Reading an antibody interface with a DUF2283 protein

The target, a DUF2283 domain-containing protein from Bdellovibrionota (possibly one domain of it): MKITYDKNADALYISINENADVSETEEIRPDLFIDKDKSGSLLGIEILGVSKQIPAEQLKNIKFEVA

The starting antibody Fv, with heavy chain (HC) and light chain (LC): VH: QVQLPESGPRLVKPSETLSLTCSVSGEVENEYGYSGTWIRQHPGKGLEWIGNIRPTGVASYSPSLKTRLTISIDTSKNQFYLRLNSATAADTAVYYCARGSRLTDPDYNYIFAIDVWGQGTTVTVSS VL: DIVMTQSPLSLPVTPGEPASISCRSSQSVVSSKGKTLLDWYLQKPGQSPQLLIYLASNRFSGVPDRFSGSGSGTYFTLKISRVEAEDVGVYYCMQSKYFPYTFGQGTKVEIK

Computed backbone of the complex, before any changes:
Amino acid sequence: MKITYDKNADALYISINENADVSETEEIRPDLFIDKDKSGSLLGIEILGVSKQIPAEQLKNIKFEVA
Amino acid sequence: QVQLPESGPRLVKPSETLSLTCSVSGEVENEYGYSGTWIRQHPGKGLEWIGNIRPTGVASYSPSLKTRLTISIDTSKNQFYLRLNSATAADTAVYYCARGSRLTDPDYNYIFAIDVWGQGTTVTVSS
Amino acid sequence: DIVMTQSPLSLPVTPGEPASISCRSSQSVVSSKGKTLLDWYLQKPGQSPQLLIYLASNRFSGVPDRFSGSGSGTYFTLKISRVEAEDVGVYYCMQSKYFPYTFGQGTKVEIK
Repeated sequence: MKITYDKNADALYISINENADVSETEEIRPDLFIDKDKSGSLLGIEILGVSKQIPAEQLKNIKFEVA
Repeated sequence: QVQLPESGPRLVKPSETLSLTCSVSGEVENEYGYSGTWIRQHPGKGLEWIGNIRPTGVASYSPSLKTRLTISIDTSKNQFYLRLNSATAADTAVYYCARGSRLTDPDYNYIFAIDVWGQGTTVTVSS
Repeated sequence: DIVMTQSPLSLPVTPGEPASISCRSSQSVVSSKGKTLLDWYLQKPGQSPQLLIYLASNRFSGVPDRFSGSGSGTYFTLKISRVEAEDVGVYYCMQSKYFPYTFGQGTKVEIK
């Protein structure tokens, strides 16, 4: 799983599977997109206008926890 | 008003790499939600979508070109790029760069309609 | 890949008369939100293509109201209520539901 943020585009991408081809991209709600393969499996999530939805401090300090 | 000039060599030798740059300029209200698109048109033929790229760097390619094709983006320069390796005469075409913008729909933003097209650049693959 | 099939491929017209172009997709191009991801483009002689209709039926800014689009699922129609000389060129449908996005073969509209 890879998370990238482009400051110039204010866009964040969460890549679940980098090796699969995107078959379909859907806008679930404004500025929120999901990428799916041919079987409908989730490949990635794209968030636009990130600074309006996620505070900048949280982008610097992402915490990953396994329960 | 958005403009999308294509630039790059007009003559490419067989087996070499076809490389083009699309420069996005003009009145761009919001750079979010754009998809940079490459389309080509062989002499006397119809339009062929060859790929696109989003600001996050996520690209999609035509399967017929996928093994030779790379599309990339530099959001700091407002440019996106086409590289087509191992060019053959069959790659001779007019290449358009284009952009999908958000279009008004009460229930849905549609960023993949291609509302702005470059003027096109002819690339000839020949000895 | 979704195959887009246009009919007719050549359409000679007399100015002032109506014209109709059809497009069929090999599978549904309707999104999960019920939107038909089908667009129409016109390429006038010597020019880049231009968007006419998006989401099957919405006219793009500046497109005259003599142009209309309809259809859903797998069958779509572009109509010109009264053809003008400036409407000549090649018309393309394109689907944007599934990658690769695909164009129809084009319909050449010309004055007879």

The site is an acidic stretch of target strands and loops, including Glu24, Glu26, Glu27, Asp31, Asp35 and Glu46, with nonpolar surface at Ala9, Ala11, Tyr13, Val22, Phe33 and Leu48. Numbering is sequential along each chain, and residues without HC or LC belong to the target.

All structures and outcomes here are computed, with no experimental check. Each mutant is built on and compared with the baseline, the best design so far.

Problem: Are HC Pro55 to Asn and HC Val58 to Ile bad news for binding?

Solution: No, the prediction is neutral. HC Asn55 still rests against target Ala9, and HC Ile58 against Tyr13. The baseline stays.

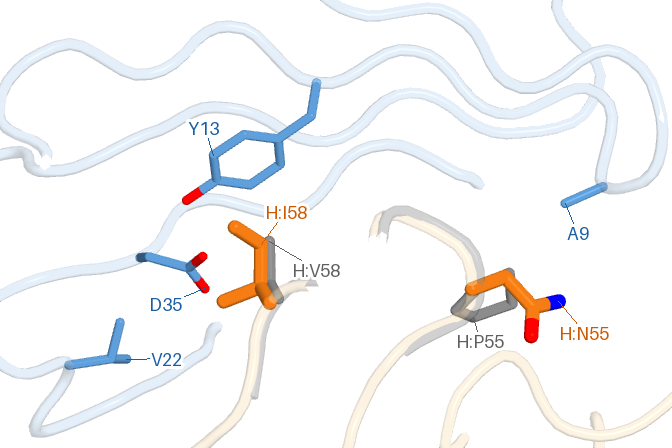
HC Pro55 to Asn and HC Val58 to Ile near Ala9 and Tyr13, with old side chains gray, new ones orange and target residues blue. The close-ups each come from a single predicted structure, whose polar contacts are dashed; a bond that most other predictions lack is treated as absent in the text.

Problem: Are HC Tyr32 to Asn and HC Gly33 to Leu likely to harm binding?

Solution: No, they are predicted to be neutral, and neither is kept. The CDR-H1 tyrosine lay against target Ala9, Asp10 and Leu48, while neither new residue makes steady contact. The ring appears dispensable.

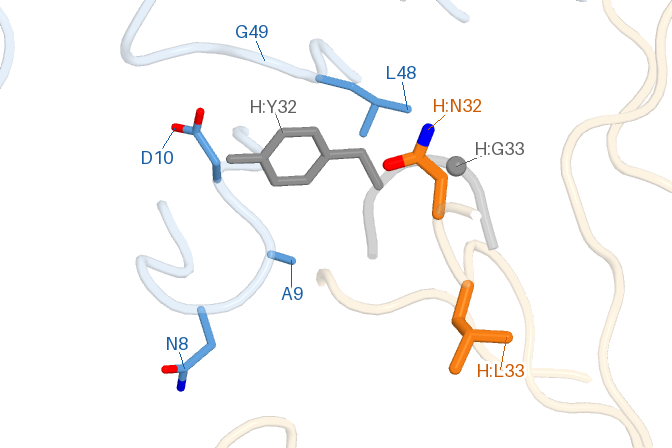
HC Tyr32 to Asn and HC Gly33 to Leu, with target Ala9, Asp10 and Leu48.

Problem: In which direction do HC Arg102 to Ser, LC Lys97 to Met and LC Tyr98 to His push binding?

Solution: Sharply downward in the prediction, so the baseline stays. HC Arg102 formed salt bridges with target Glu27 and Asp31, and LC Lys97 with Glu24, which LC Tyr98 also touched. The mutant cannot be placed reliably, but lost positive charge is a plausible cause.

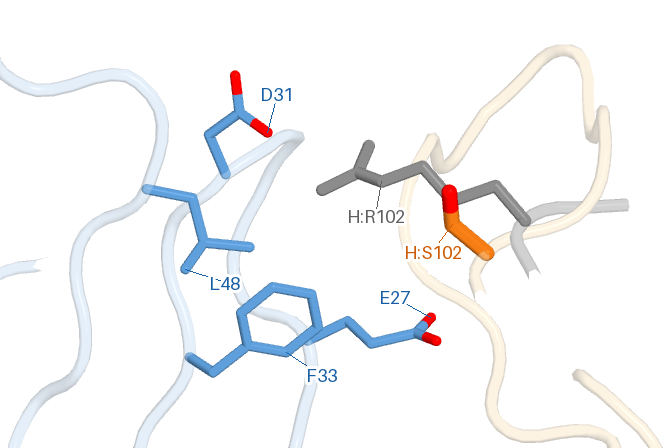
HC Arg102 to Ser, with target Glu27, Asp31 and Phe33.

Problem: Do HC Ile111 to Val, HC Phe112 to Tyr and LC Lys97 to Arg spell trouble for binding?

Solution: No, predicted binding holds level. In CDR-H3, the shorter HC Val111 lets go of target Phe33, and the ring at HC 112 shifts there from Thr25. LC Arg97 preserves the Glu24 salt bridge. None is kept.

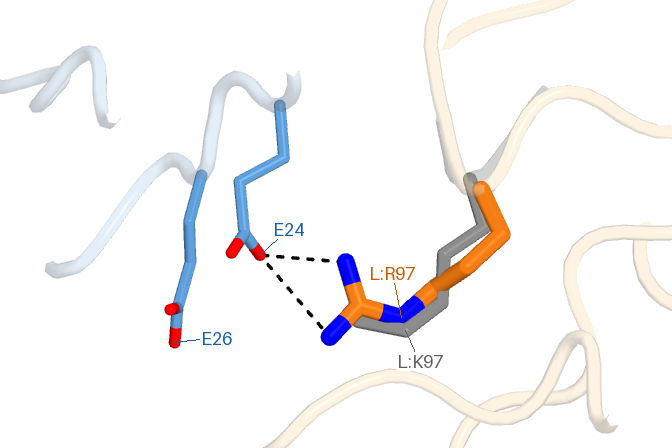
LC Lys97 to Arg, with target Glu24 and Glu26.

Problem: Is HC Tyr32 to Leu likely to be harmful to binding?

Solution: No, it is likely neutral by prediction, and the baseline stays. The tyrosine's contacts disappear again, while HC Tyr34 settles against target Leu48, perhaps compensating.

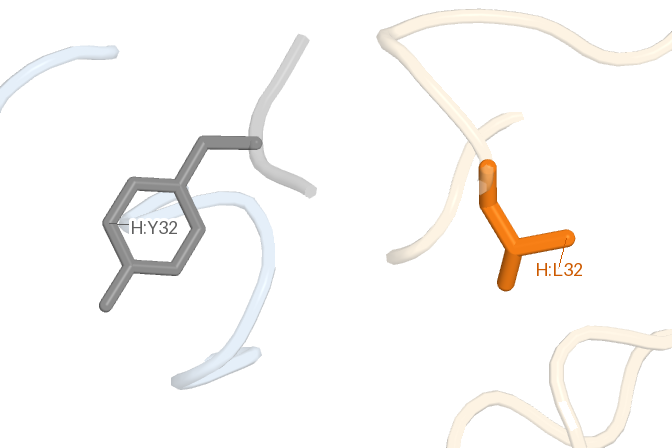
HC Tyr32 to Leu, with the old binder overlaid on the new pose and no target residue near enough to draw.

Problem: Which way do HC Ser35 to Arg and HC Thr56 to Val move binding?

Solution: Predicted binding goes upward, and both enter the baseline. HC Ser35 had no steady partner, but arginine reaches target Glu46 with a salt bridge. HC Val56 gives up threonine's hydrogen bond to Glu46 and keeps touching Ala11 and Tyr13. The pair seems to divide the work, with charge facing the acid and a nonpolar group facing the ring.

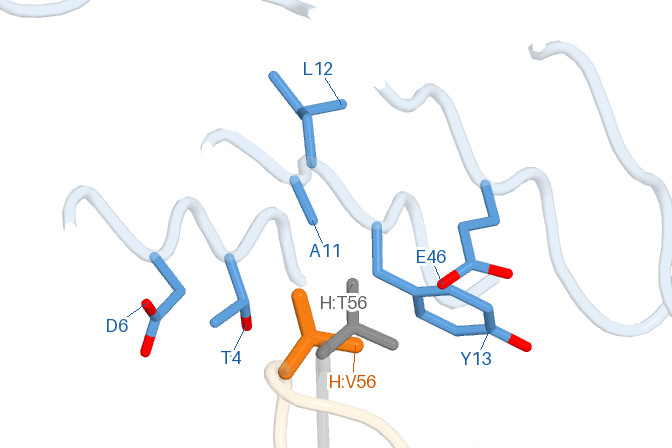
HC Thr56 to Val, with target Ala11, Tyr13 and Glu46.

Problem: Are HC Ser60 to Met and LC Ser32 to Ala bad news for binding?

Solution: No, the computed news is neutral. Methionine makes fuller contact with target Val22, while alanine lacks the hydroxyl that bonded to Glu26. Gain and loss may cancel, and neither is kept.

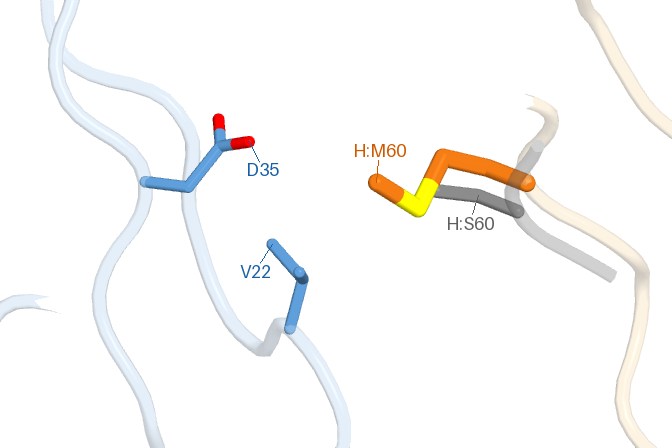
HC Ser60 to Met, with target Val22 and Asp35.

Problem: Are HC Tyr108 to Thr and LC Tyr98 to Asp likely to hurt binding?

Solution: Yes, the predicted harm is large, and both are dropped. HC Thr108 loses the tyrosine's contact with target Glu27, and neighbouring CDR-H3 contacts loosen. LC Asp98 puts a negative charge beside Glu24, where repulsion probably contributes.

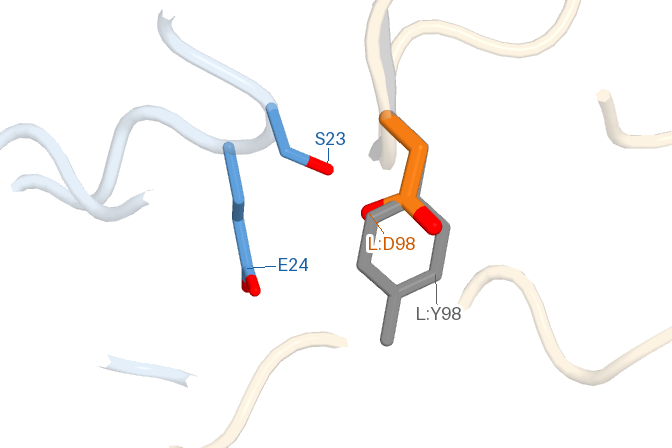
LC Tyr98 to Asp, with target Ser23 and Glu24.

Problem: In which direction do HC Gly33 to Leu, HC Arg54 to Lys and LC Tyr98 to Lys push binding?

Solution: Upward, as modelled, and all three join the baseline. In CDR-H2, HC Lys54 keeps the salt bridge to target Asp35 and lies along Tyr13 and Glu46, giving up arginine's bonds to Thr25 and Glu46. HC Leu33 only grazes Ala9. LC Lys98 touches Glu24 less than tyrosine did, though its charge may suit that acid. No single replacement can be credited.

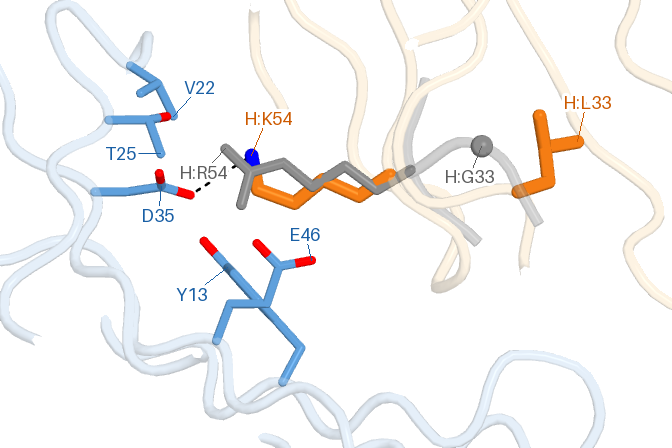
HC Arg54 to Lys and HC Gly33 to Leu, with target Tyr13, Asp35 and Glu46.

Problem: Do HC Lys54 to Met and HC Arg102 to Asn bode ill for binding?

Solution: Yes, predicted binding suffers badly, so the baseline stays. Methionine still covers target Tyr13 and Glu46 but cannot pair with Asp35, and asparagine loses the Asp31 salt bridge. Filling the space apparently does not substitute for charge.

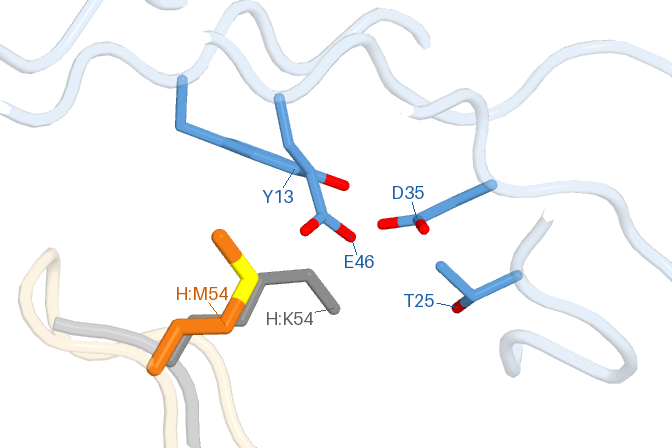
HC Lys54 to Met, with target Tyr13, Asp35 and Glu46.

Problem: Are HC Tyr34 to Met, HC Pro55 to Tyr and LC Lys98 to Leu likely to harm binding?

Solution: Yes, they are predicted to be harmful, and are dropped. HC Met34 keeps target Leu48, HC Tyr55 trades Ala11 for Asp6 and Asn8, and LC Leu98 leans on Glu24. Losing proline's rigidity or lysine's charge might matter, but the contacts do not settle it.

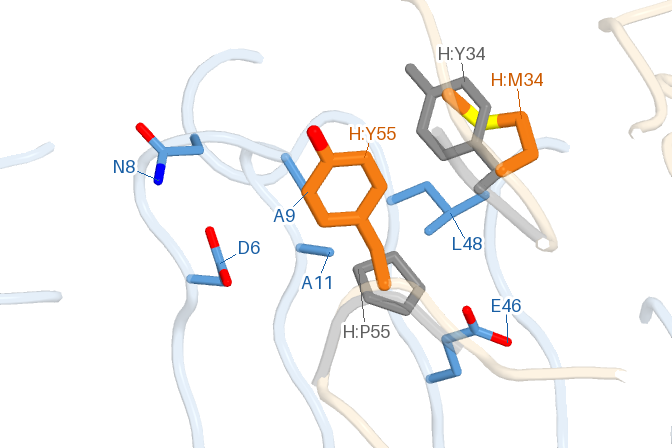
HC Pro55 to Tyr and HC Tyr34 to Met, with target Asp6, Asn8, Ala9 and Leu48.

Problem: Which way do LC Ser31 to Arg and LC Phe99 to Gly move binding?

Solution: Downward in the prediction, and neither is kept. LC Arg31 presses on target Glu26 and bonds to the Glu27 backbone. LC Gly99 retains the backbone hydrogen bond with Ser23, but the ring covering Val22, Ser23 and Glu24 is gone, probably the greater loss.

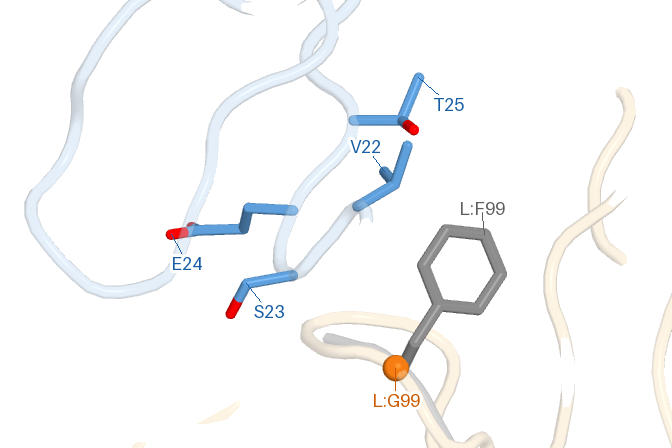
LC Phe99 to Gly, with target Val22, Ser23 and Glu24.

Problem: Are HC Tyr32 to Gln and HC Leu33 to Phe bad news for binding?

Solution: No, predicted binding is about the same, and the baseline stays. Glutamine exchanges the ring's contact with target Asn8 and Ala9 for a bond to the Ala9 backbone and contact with Leu48. Phenylalanine merely brushes Leu48.

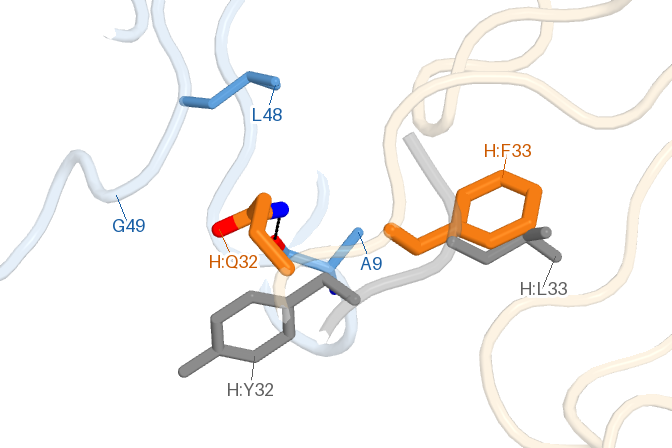
HC Tyr32 to Gln and HC Leu33 to Phe near target Ala9 and Leu48, with the old binder overlaid on the new pose.

Problem: Are HC Arg35 to Ser and HC Val56 to Thr likely to be harmful to binding?

Solution: Yes, very harmful by prediction, so the baseline stays. Restoring these starting residues removes arginine's salt bridge to target Glu46, and HC Thr56 touches Ala11, Leu12 and Tyr13 but leaves Thr4. HC Lys54 now pairs with Glu46, apparently without making up the loss.

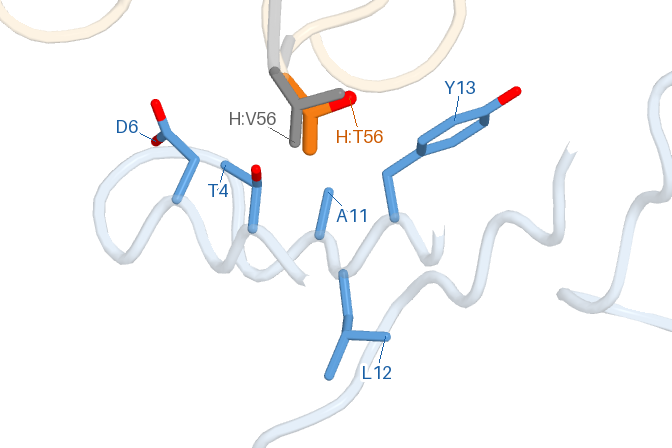
HC Val56 to Thr, with target Thr4, Ala11 and Tyr13.

Problem: In which direction do HC Lys54 to Leu and LC Ser32 to Asn push binding?

Solution: Steeply downward, as computed, and both are dropped. LC Asn32 still hydrogen-bonds to target Glu26, though a backbone bond is lost. Leucine, like methionine, keeps Tyr13 and Glu46 but forfeits Asp35, again suggesting that HC 54 needs its charge.

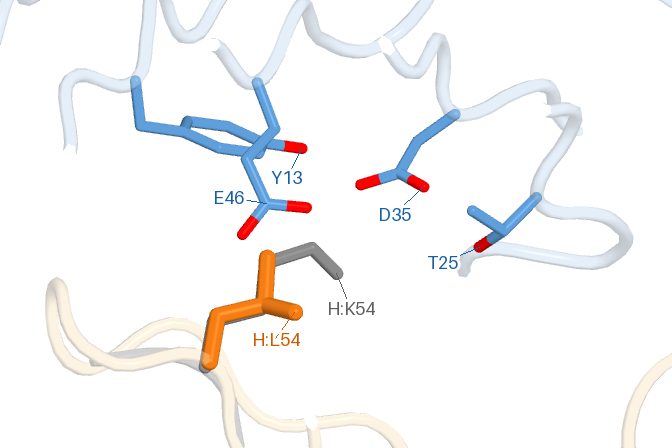
HC Lys54 to Leu, with target Tyr13, Asp35 and Glu46.

Problem: Does HC Asn109 to Tyr spell trouble for binding?

Solution: No, the prediction is neutral. A backbone hydrogen bond to target Glu27 gives way to contact with Pro30, seemingly an even trade. The baseline stays.

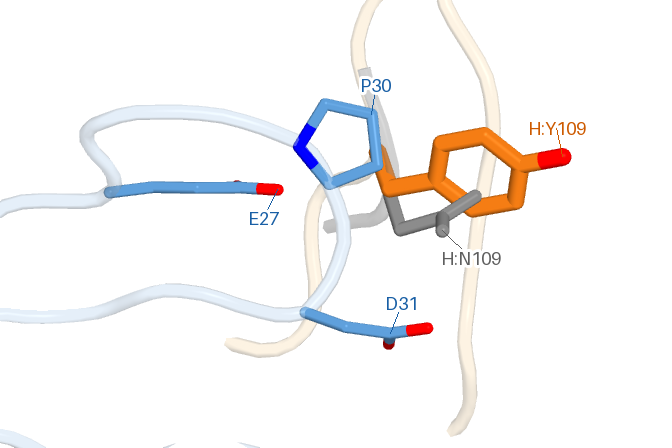
HC Asn109 to Tyr, with target Glu27 and Pro30.

Problem: Is HC Phe112 to Val likely to harm binding?

Solution: No, it is predicted to be beneficial and enters the baseline. The ring lay against target Thr25 and Phe33, whereas valine has no steady contact. However, HC Lys54 now touches and hydrogen-bonds to Thr25, and the HC Ile111 backbone bonds to Glu27. The smaller side chain may let its neighbours seat better.

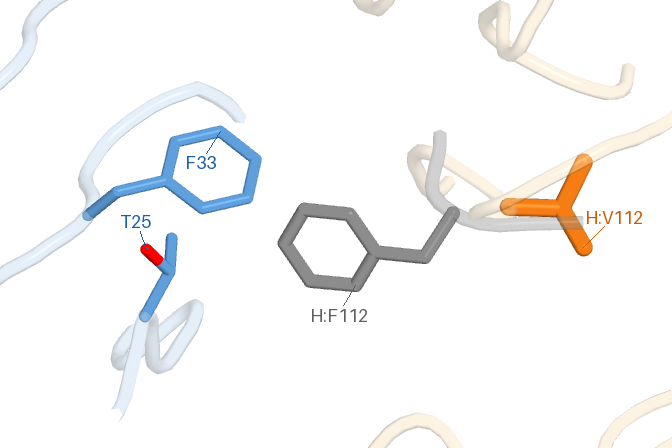
HC Phe112 to Val, with target Thr25 and Phe33.

The best design carries HC Leu33, Arg35, Lys54, Val56 and Val112 with LC Lys98. Its interface is confidently modelled, and it is predicted to bind far better than the start.

Its sequence: VH: QVQLPESGPRLVKPSETLSLTCSVSGEVENEYLYRGTWIRQHPGKGLEWIGNIKPVGVASYSPSLKTRLTISIDTSKNQFYLRLNSATAADTAVYYCARGSRLTDPDYNYIVAIDVWGQGTTVTVSS VL: DIVMTQSPLSLPVTPGEPASISCRSSQSVVSSKGKTLLDWYLQKPGQSPQLLIYLASNRFSGVPDRFSGSGSGTYFTLKISRVEAEDVGVYYCMQSKKFPYTFGQGTKVEIK

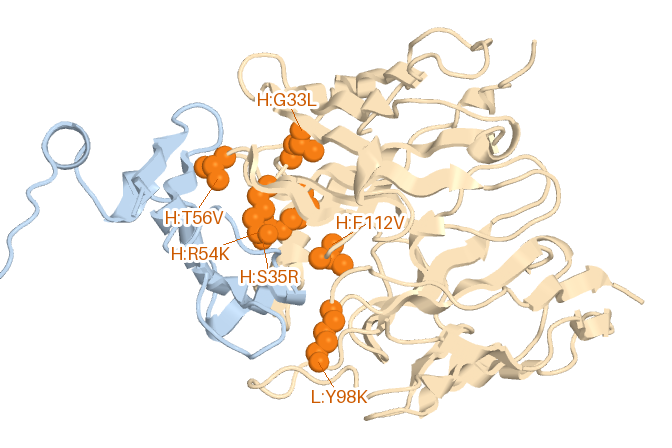
The final complex, with the target pale blue, the binder pale orange and side chains that differ from the start as orange spheres.

The predictions favor positive side chains facing the target's acids: HC Arg35 at Glu46, HC Lys54 at Asp35, HC Arg102 at Asp31, and lysine or arginine at LC 97 by Glu24. They favor nonpolar cover from HC Val56 on Ala11 and Tyr13 and from LC Phe99 along Val22 to Thr25, with a smaller residue at HC 112. HC 32 and 33 tolerate variety.

Most of these preferences are inferred from combined replacements. Within that limit, the predictions argue against neutralizing the salt bridges, stripping the ring from LC 99, or placing an acid at LC 98 beside target Glu24.